# Shaping a nanobody against a DUF6911 family protein

A phenylalanine, with its flat, nonpolar ring, sits on a strand of our target, a DUF6911 family protein from Achromobacter ruhlandii. Close by in the sequence are acidic side chains and a proline-tyrosine-proline stretch.

Target sequence: MDERLQEYSKGLPGVLVARLDPSPKFGPQKLRLYAEEFNYLLMLGEYSDNGDYAVRTLRTSSADTFKAIFGEPYPAASITTDFLLVCQIFKEFVERHDVSKEMMLE

Starting nanobody: QVQLQESGGGLVQAGGSLRLSCAASGNISSIYFLGWYRQAPGKEREFVAGISRSGTLYADSVKGRFTISRDNAKNTVYLQMNSLKPEDTAVYYCAAWTGRNILRYWGQGTQVTVSS

A model of the two together, with the target as the first chain:
Amino acid sequence: MDERLQEYSKGLPGVLVARLDPSPKFGPQKLRLYAEEFNYLLMLGEYSDNGDYAVRTLRTSSADTFKAIFGEPYPAASITTDFLLVCQIFKEFVERHDVSKEMMLE
Amino acid sequence: QVQLQESGGGLVQAGGSLRLSCAASGNISSIYFLGWYRQAPGKEREFVAGISRSGTLYADSVKGRFTISRDNAKNTVYLQMNSLKPEDTAVYYCAAWTGRNILRYWGQGTQVTVSS
Repeated sequence: MDERLQEYSKGLPGVLVARLDPSPKFGPQKLRLYAEEFNYLLMLGEYSDNGDYAVRTLRTSSADTFKAIFGEPYPAASITTDFLLVCQIFKEFVERHDVSKEMMLE
Repeated sequence: QVQLQESGGGLVQAGGSLRLSCAASGNISSIYFLGWYRQAPGKEREFVAGISRSGTLYADSVKGRFTISRDNAKNTVYLQMNSLKPEDTAVYYCAAWTGRNILRYWGQGTQVTVSS
């Protein structure tokens, strides 16, 4: 886990997924990272109590521009270049099985 | 909650032009980004072009040849495709990003065939 994150801190591209096991019936399920050229997109997947699937992301600005990650457009406001923040969020997810709603929003 | 209807596909000779339209209906206020993808036979679907309130984004393979635009009064986006090549042959899909960041709605697709 930490070794792959260090590769991404150096700009190497990749995908990292942390999953809760056993999978809970609702609430957070997995945290996914897409890393490309020092751009980091974190996606926290969760089920609500009514069965809807939602994804929470960072909100780093109010801008509504888009940026490509692996050839796919994503809101630029959901992308960070702050590698230490990425590490903090993975640590929080692994330890607490959630990430604060102040940090990651629908 | 969002419905997308593509139109304007067809057969065209290489070097020609074609304009695709995508009309959006339903909960359109939730749409942050409208765009086009394409899928050629045997290939993965790929992003072509998209538009938000603050800008446009194009795949490298279409820059300079394709132009995306939006008519807010009609809730419609257009893809003007010029200097078409046989490699542009694909089913073109309209896609919409909603306010849930990564959720996308898809149209049914419209076939574009570019003959030499």

All structures and outcomes here come from comparing computed models, and none is measured. Residues are numbered sequentially along each chain, without an antibody numbering scheme. Mutations are always in the binder, whose binding loops are CDR1, CDR2 and CDR3. Each variant is built on the current lead, the best design so far, and compared with it. We begin with the starting nanobody, which cannot be reliably placed on the target.

## 1. Positions 33 and 53

There is reason to expect that Phe33 to Trp in CDR1, with Arg53 to Trp in CDR2, makes binding weaker. Both mutations introduce bulky rings, and the second removes a positive charge. Neither design has a dependable pose, so contacts cannot explain the difference.

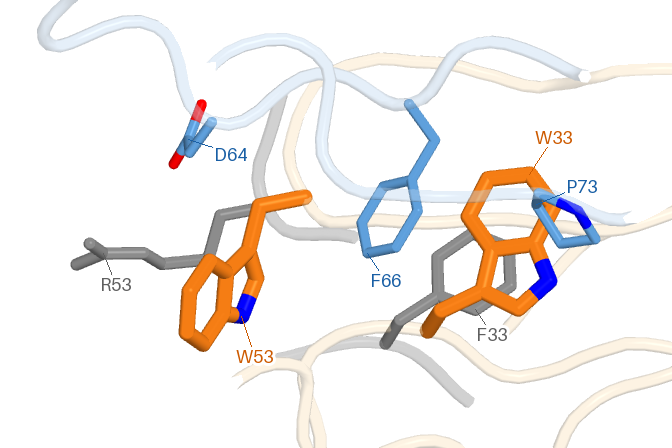
Phe33 to Trp and Arg53 to Trp near target Asp64, Phe66 and Pro73, with old side chains gray, new ones orange and target residues blue. Only one of the repeated predictions is pictured each time, with dashes for its possible hydrogen bonds; the text follows the consensus of the predictions, so the two can differ.

## 2. Positions 33 and 101

For Phe33 to Met, with Asn101 to Leu in CDR3, the predicted change in binding is an increase. A credible pose emerges, with Met33 against target Phe66 and Pro73, and Leu101 against target Tyr74 and Pro75. Flexible, nonpolar side chains plausibly suit these rings, though neither mutation can be credited alone. Both carry forward in the new lead.

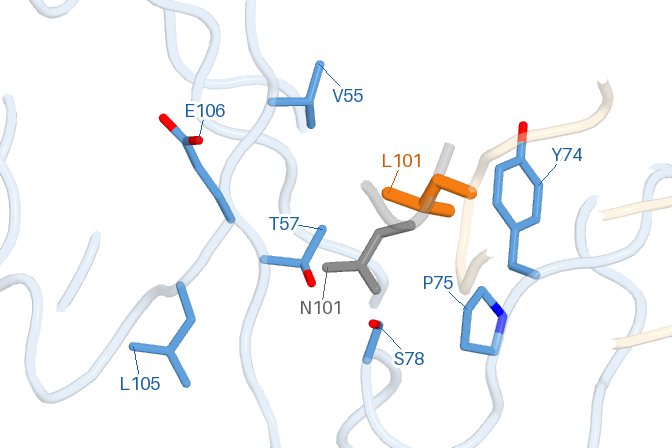
Asn101 to Leu beside target Tyr74 and Pro75.

## 3. Positions 54 and 57

Note that Ser54 to Asp with Leu57 to Arg, both in CDR2, greatly weakens predicted affinity. In the current lead, Ser54 rests on target Asp64, and Leu57 on target Phe66, Lys67 and Pro73. The variant has no reliable placement. Repulsion may contribute, since each new side chain would approach a target residue of the same charge.

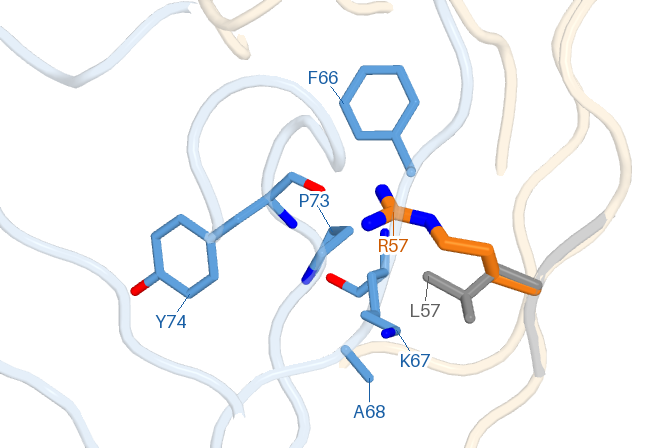
Leu57 to Arg, overlaid on the lead's pose near target Phe66, Lys67 and Pro73.

## 4. Positions 54 and 101

With Ser54 to Tyr and Leu101 to Tyr, modelled binding strength seems far lower than for the current lead. The pose becomes uncertain. Large rings may not fit where the serine meets target Asp64 or where the leucine meets target Tyr74 and Pro75.

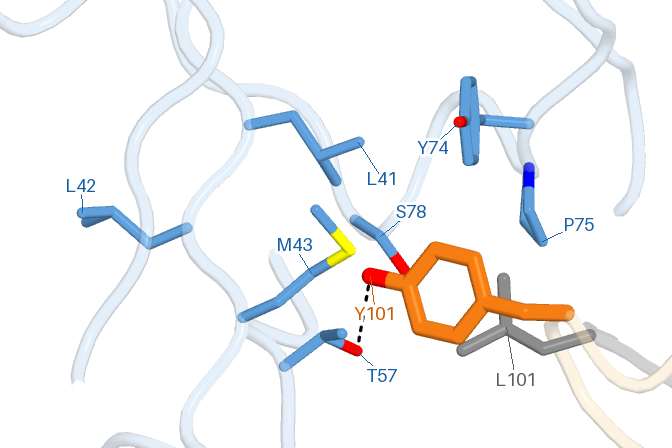
Leu101 to Tyr among target Met43, Tyr74 and Pro75.

## 5. Positions 54 and 100

The binder bearing Ser54 to Ala and Arg100 to Asn is predicted to underperform the current lead. Arg100, in CDR3, hydrogen bonds to target Thr57 and the backbone of target Glu106, and lies against target Pro75 and the like-charged Arg59. The shorter asparagine may not reach these partners, but the variant offers no trustworthy pose to check.

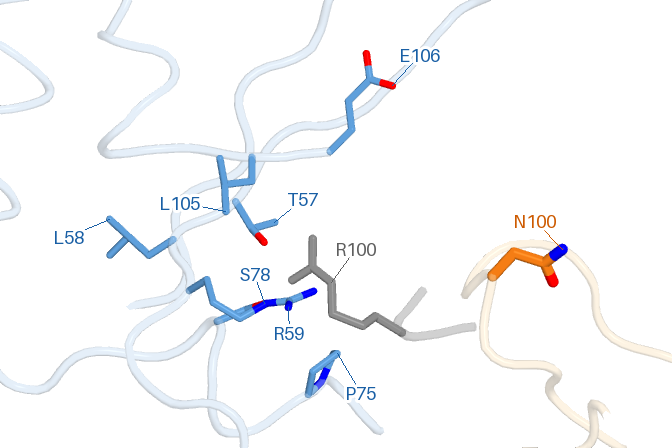
Arg100 to Asn, overlaid on the lead's pose near target Thr57, Arg59 and Glu106.

## 6. Positions 54 and 100

We can expect Ser54 to Ala with Arg100 to Trp to make binding much weaker. Again the binder finds no settled position. Only residue 100 differs from the previous variant, so tryptophan appears less suitable here than asparagine, perhaps because its rigid ring fits poorly between target Arg59 and Pro75.

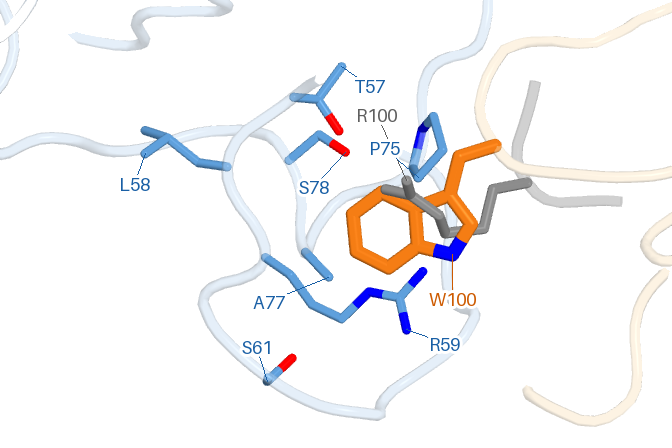
Arg100 to Trp near target Thr57, Arg59 and Pro75.

## 7. Positions 52 and 101

For Ser52 to Thr in CDR2, with Leu101 to Phe, the computed change in binding is a decrease. The lead's Ser52 only grazes target Asp64 and Phe66, while its Leu101 sits on target Tyr74 and Pro75. Both mutations add bulk, but with the new pose unresolved, crowding remains a guess.

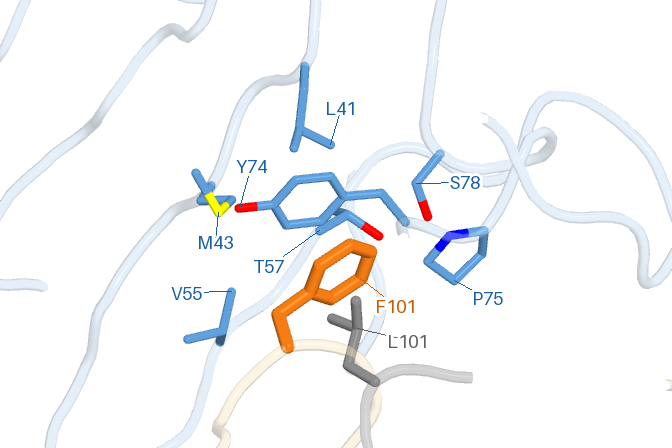
Leu101 to Phe near target Val55, Tyr74 and Pro75.

## 8. Positions 32, 54 and 100

Combining Tyr32 to Glu in CDR1, Ser54 to Arg and Arg100 to Tyr sharply weakens predicted affinity. No convincing pose remains, although Arg54 could in principle pair with target Asp64. Possible costs include exchanging a ring for a charge beside target Phe66 and giving up the hydrogen bonds of binder Arg100.

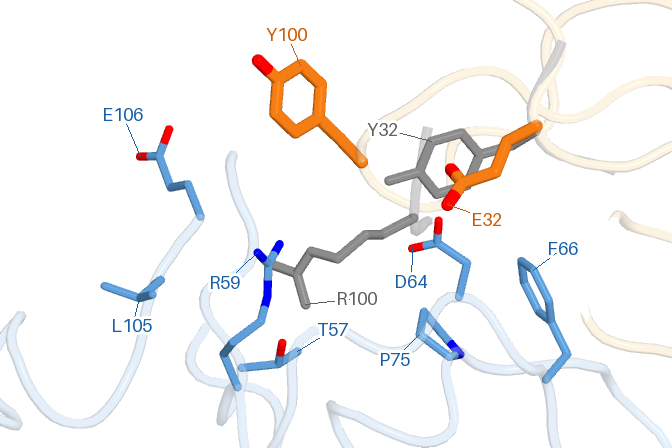
Arg100 to Tyr and Tyr32 to Glu, overlaid on the lead's pose near target Arg59, Phe66 and Pro75.

## 9. Positions 57 and 100

Predicted binding for Leu57 to Tyr with Arg100 to Trp looks far weaker than for the current lead. Rings replace the leucine against target Phe66, Lys67 and Pro73 and the arginine reaching target Thr57 and Glu106. The binder cannot be placed with confidence. This echoes variant 6, though either mutation could be responsible.

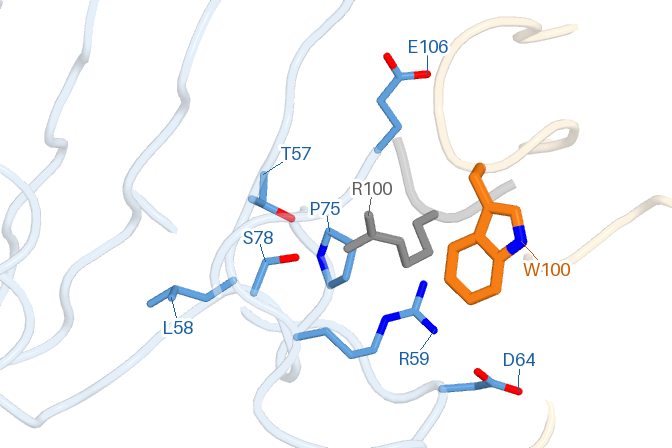
Arg100 to Trp, overlaid on the lead's pose near target Thr57, Arg59 and Glu106.

## 10. Positions 54, 57 and 101

The binder bearing Ser54 to Tyr, Leu57 to Phe and Leu101 to Gln falls far behind the current lead in predicted binding. It gives up both leucines that meet the target's stretch from Pro73 to Pro75, and adds bulk beside target Asp64. Without a clear pose, the cause stays open.

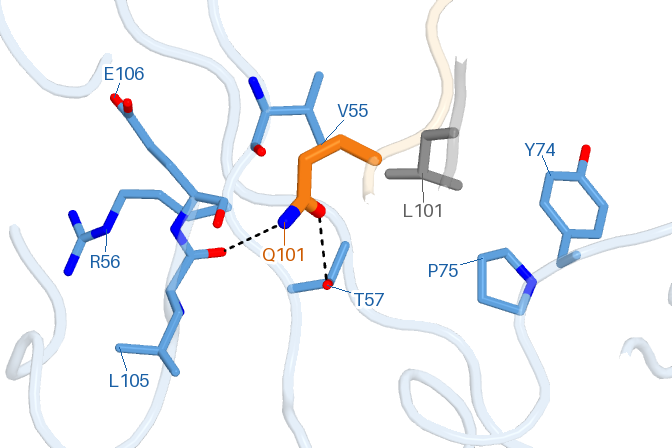
Leu101 to Gln beside target Thr57, Tyr74 and Pro75.

## 11. Positions 32, 54 and 101

There is reason to expect that Tyr32 to Thr, Ser54 to Thr and Leu101 to Ser together make binding stronger. Thr32 keeps the contact with target Phe66, residue 54 moves from target Asp64 to Thr65, and Ser101 only brushes target Pro75, giving up the leucine's packing.

The pose shifts, bringing binder Trp97 onto target Phe66 and binder Arg100 against target Ser62, with a hydrogen bond to its backbone. Smaller side chains at 32 and 101 may permit this reseating. The variant becomes the current lead.

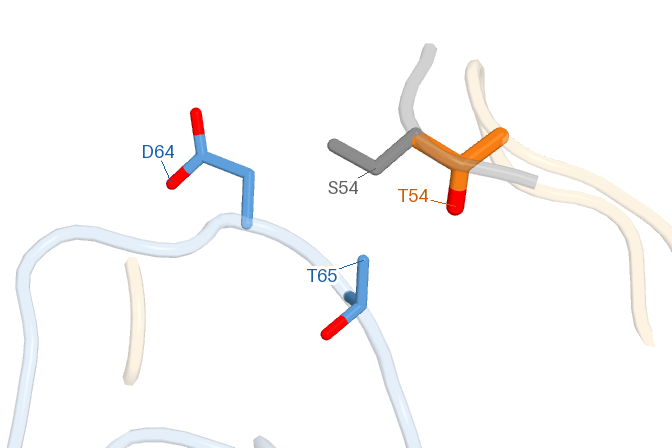
Ser54 to Thr beside target Asp64 and Thr65.

## 12. Positions 100 and 102

For Arg100 to Lys with Ile102 to Lys, both in CDR3, the predicted effect on binding is a decrease. Ile102 nestles among target Met43, Val55, Thr57, Tyr74 and Pro75, whereas Lys102 holds no lasting contact, probably because this largely nonpolar patch disfavors charge. Residue 100 leaves target Arg59 and Ser62 to hydrogen bond with the backbone of Glu106. The binder also shifts, and its Arg104 loses a salt bridge to target Glu72.

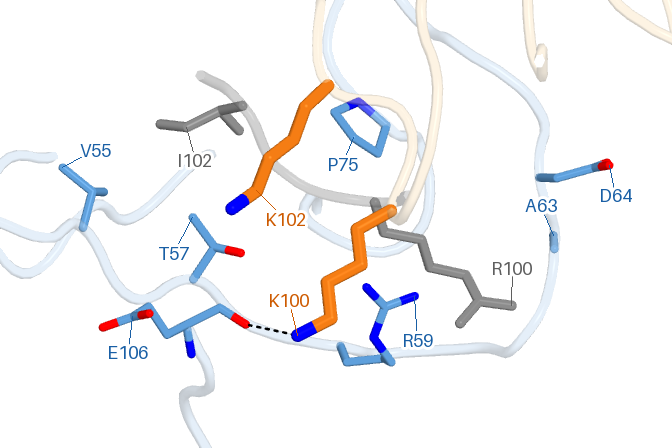
Arg100 to Lys and Ile102 to Lys near target Val55, Arg59, Pro75 and Glu106.

## 13. Positions 32 and 103

Note that Thr32 to Trp, with Leu103 to Ile in CDR3, leaves predicted affinity about as it is. Trp32 keeps target Phe66 and adds Tyr74 and Pro75, while residue 103 loses a faint touch on target Val55. Elsewhere, binder Leu57 gains contact with target Phe66 as binder Trp97 loses it. Gains and losses may cancel, and the lead is unchanged.

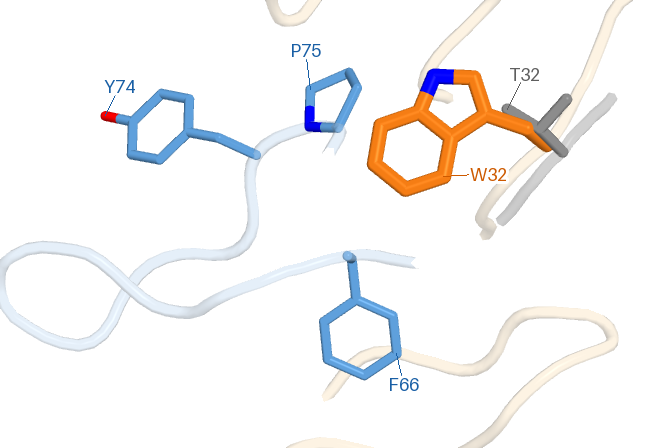
Thr32 to Trp beside target Phe66, Tyr74 and Pro75.

## 14. Positions 52 and 54

With Ser52 to Asp and Thr54 to Ala, modelled binding strength seems higher than for the current lead. Where Ser52 simply rests on target Phe66, Asp52 hydrogen bonds to that residue's backbone and touches target Thr65. Ala54 keeps the threonine's contact with target Thr65. A carboxylate is a good partner for a backbone amide, which may explain the gain. Both mutations carry forward.

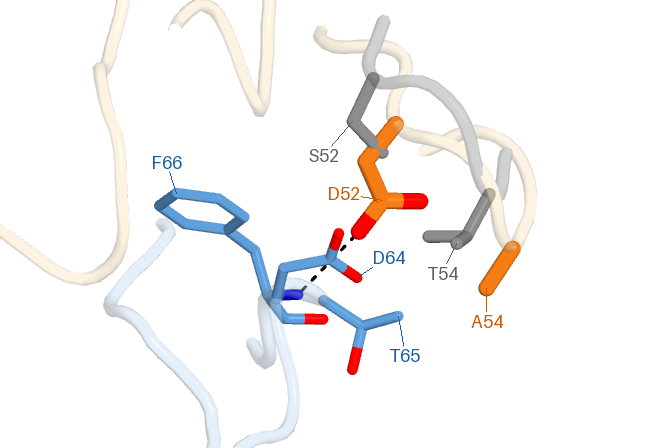
Ser52 to Asp and Thr54 to Ala along target Asp64, Thr65 and Phe66.

## 15. Positions 54 and 99

The binder bearing Ala54 to Tyr and, in CDR3, Gly99 to Val is computed to underperform the current lead. Tyr54 stays on target Thr65 and hydrogen bonds to target Asp64, which Val99 also meets, whereas Gly99 only skims target Phe66. However, the pose moves and binder Asp52 loses its bond to the target backbone. The new contacts may cost a more valuable one.

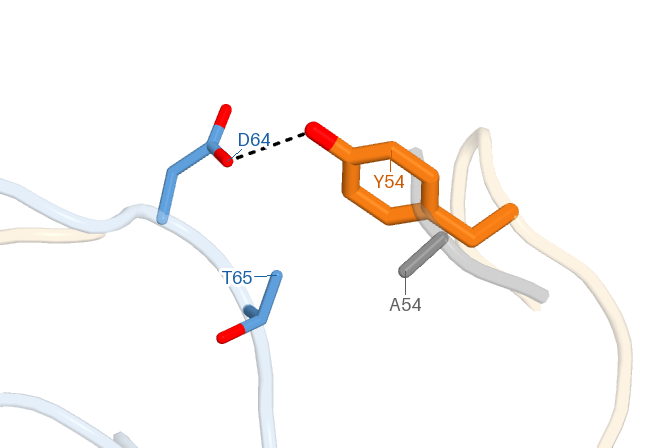
Ala54 to Tyr beside target Asp64 and Thr65.

## 16. Positions 32, 99 and 102

We can expect Thr32 to Lys, Gly99 to Glu and Ile102 to Val together to make binding weaker. Lys32 keeps contact with target Asp64 and Phe66, and Glu99 scarcely reaches target Arg59, so neither new charge gains a salt bridge. Val102 stays in its patch but exchanges target Thr57 for Tyr74. Binder Asp52 and Ala54 both lose touch with target Thr65, which may contribute.

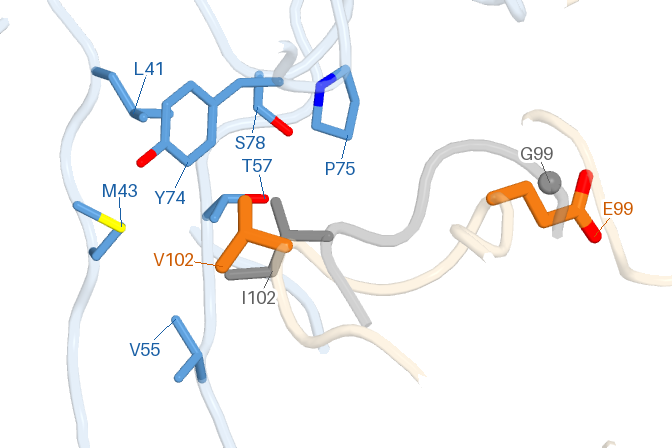
Ile102 to Val and Gly99 to Glu, with target Met43, Val55, Thr57 and Tyr74.

## 17. Positions 52 and 101

For Asp52 to Ser with Ser101 to Asn, the predicted change in binding is a large decrease. Ser52 lies against target Phe66 without the backbone hydrogen bond, and binder Arg53 loses its salt bridge to target Asp64. Residue 101 makes only glancing contact before and after. This suggests that Asp52 steadies CDR2, although Asn101 may share responsibility.

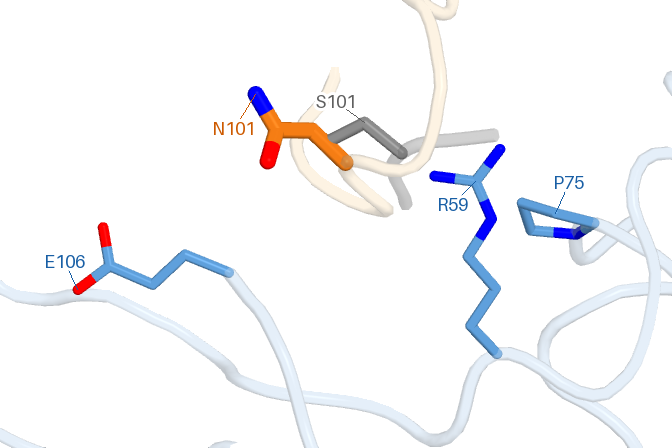
Ser101 to Asn near target Arg59, Pro75 and Glu106.

## 18. Positions 100 and 103

Pairing Arg100 to Leu with Leu103 to Phe improves predicted affinity. Arg100 holds a positive charge close to target Arg59. Leu100 instead lies against that arginine and hydrogen bonds to it through its own backbone, while also meeting target Ser62, Asp64 and Ala77. Relief of repulsion is a plausible cause. Residue 103 has no stable target contact in either form, but an indirect effect is possible. Both mutations enter the lead.

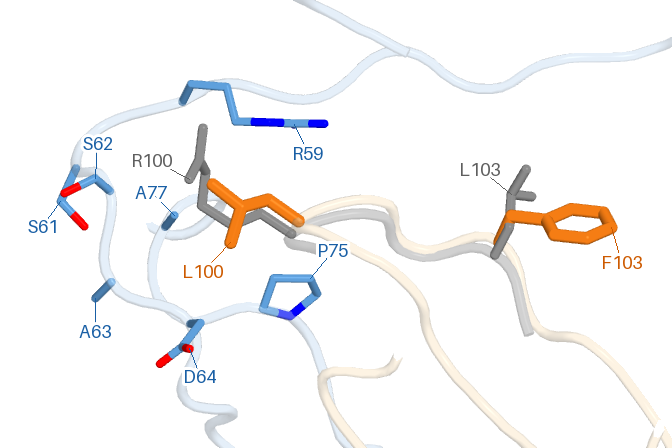
Arg100 to Leu and Leu103 to Phe, with target Arg59, Ser62, Asp64 and Ala77.

## 19. Positions 32 and 97

With Thr32 to Val and, in CDR3, Trp97 to Phe, computed binding strength seems far lower than for the current lead. Local contacts do not explain it: Val32 retains target Phe66, and Phe97 retains target Phe66 and Pro73 while adding Pro75. The cost may arise in CDR2, where Asp52 loses its bond to the target backbone and Ala54 leaves target Thr65.

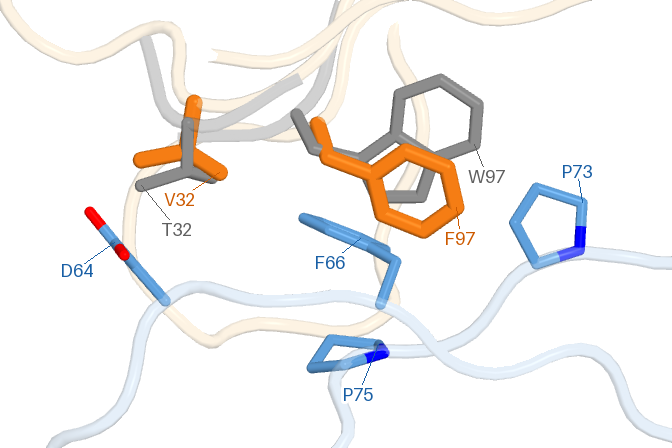
Trp97 to Phe and Thr32 to Val near target Phe66, Pro73 and Pro75.

## The resulting design

Variant 18 is the best overall, accumulating the changes from variants 2, 11, 14 and 18. It differs from the start by Tyr32 to Thr, Phe33 to Met, Ser52 to Asp, Ser54 to Ala, Arg100 to Leu, Asn101 to Ser and Leu103 to Phe. Its predicted binding is far better than the start's, though confidence in the modelled interface is only moderate.

Final sequence: QVQLQESGGGLVQAGGSLRLSCAASGNISSITMLGWYRQAPGKEREFVAGIDRAGTLYADSVKGRFTISRDNAKNTVYLQMNSLKPEDTAVYYCAAWTGLSIFRYWGQGTQVTVSS

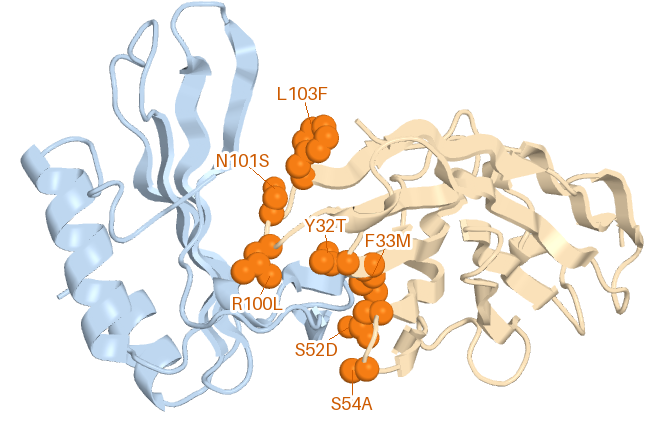
The whole final complex, with the target pale blue, the binder pale orange and side chains that differ from the start as orange spheres.

## What this target wants from a binder

The predictions favor mostly nonpolar cover for target Phe66 and Pro73, supplied by binder Thr32, Met33, Trp97 and framework Phe47. They also favor a branched hydrophobic side chain, binder Ile102, against target Met43, Val55, Thr57 and Pro75.

Around this core, they favor well-placed polar groups: binder Asp52 at the backbone of target Phe66, binder Arg53 at target Asp64, and binder Arg104 and framework Tyr37 at target Glu72. The preferred design has small residues at 54 and 101, and a neutral leucine at 100 beside target Arg59.

The predictions discourage bulky or charged residues at binder position 54, aromatic rings at 100 or 101, a positive charge at 102, and changes that dislodge Asp52. Every variant replacing binder Leu57 also fares much worse. Because mutations come in groups and the pose moves between leads, these preferences apply most safely to the combinations in which they appear.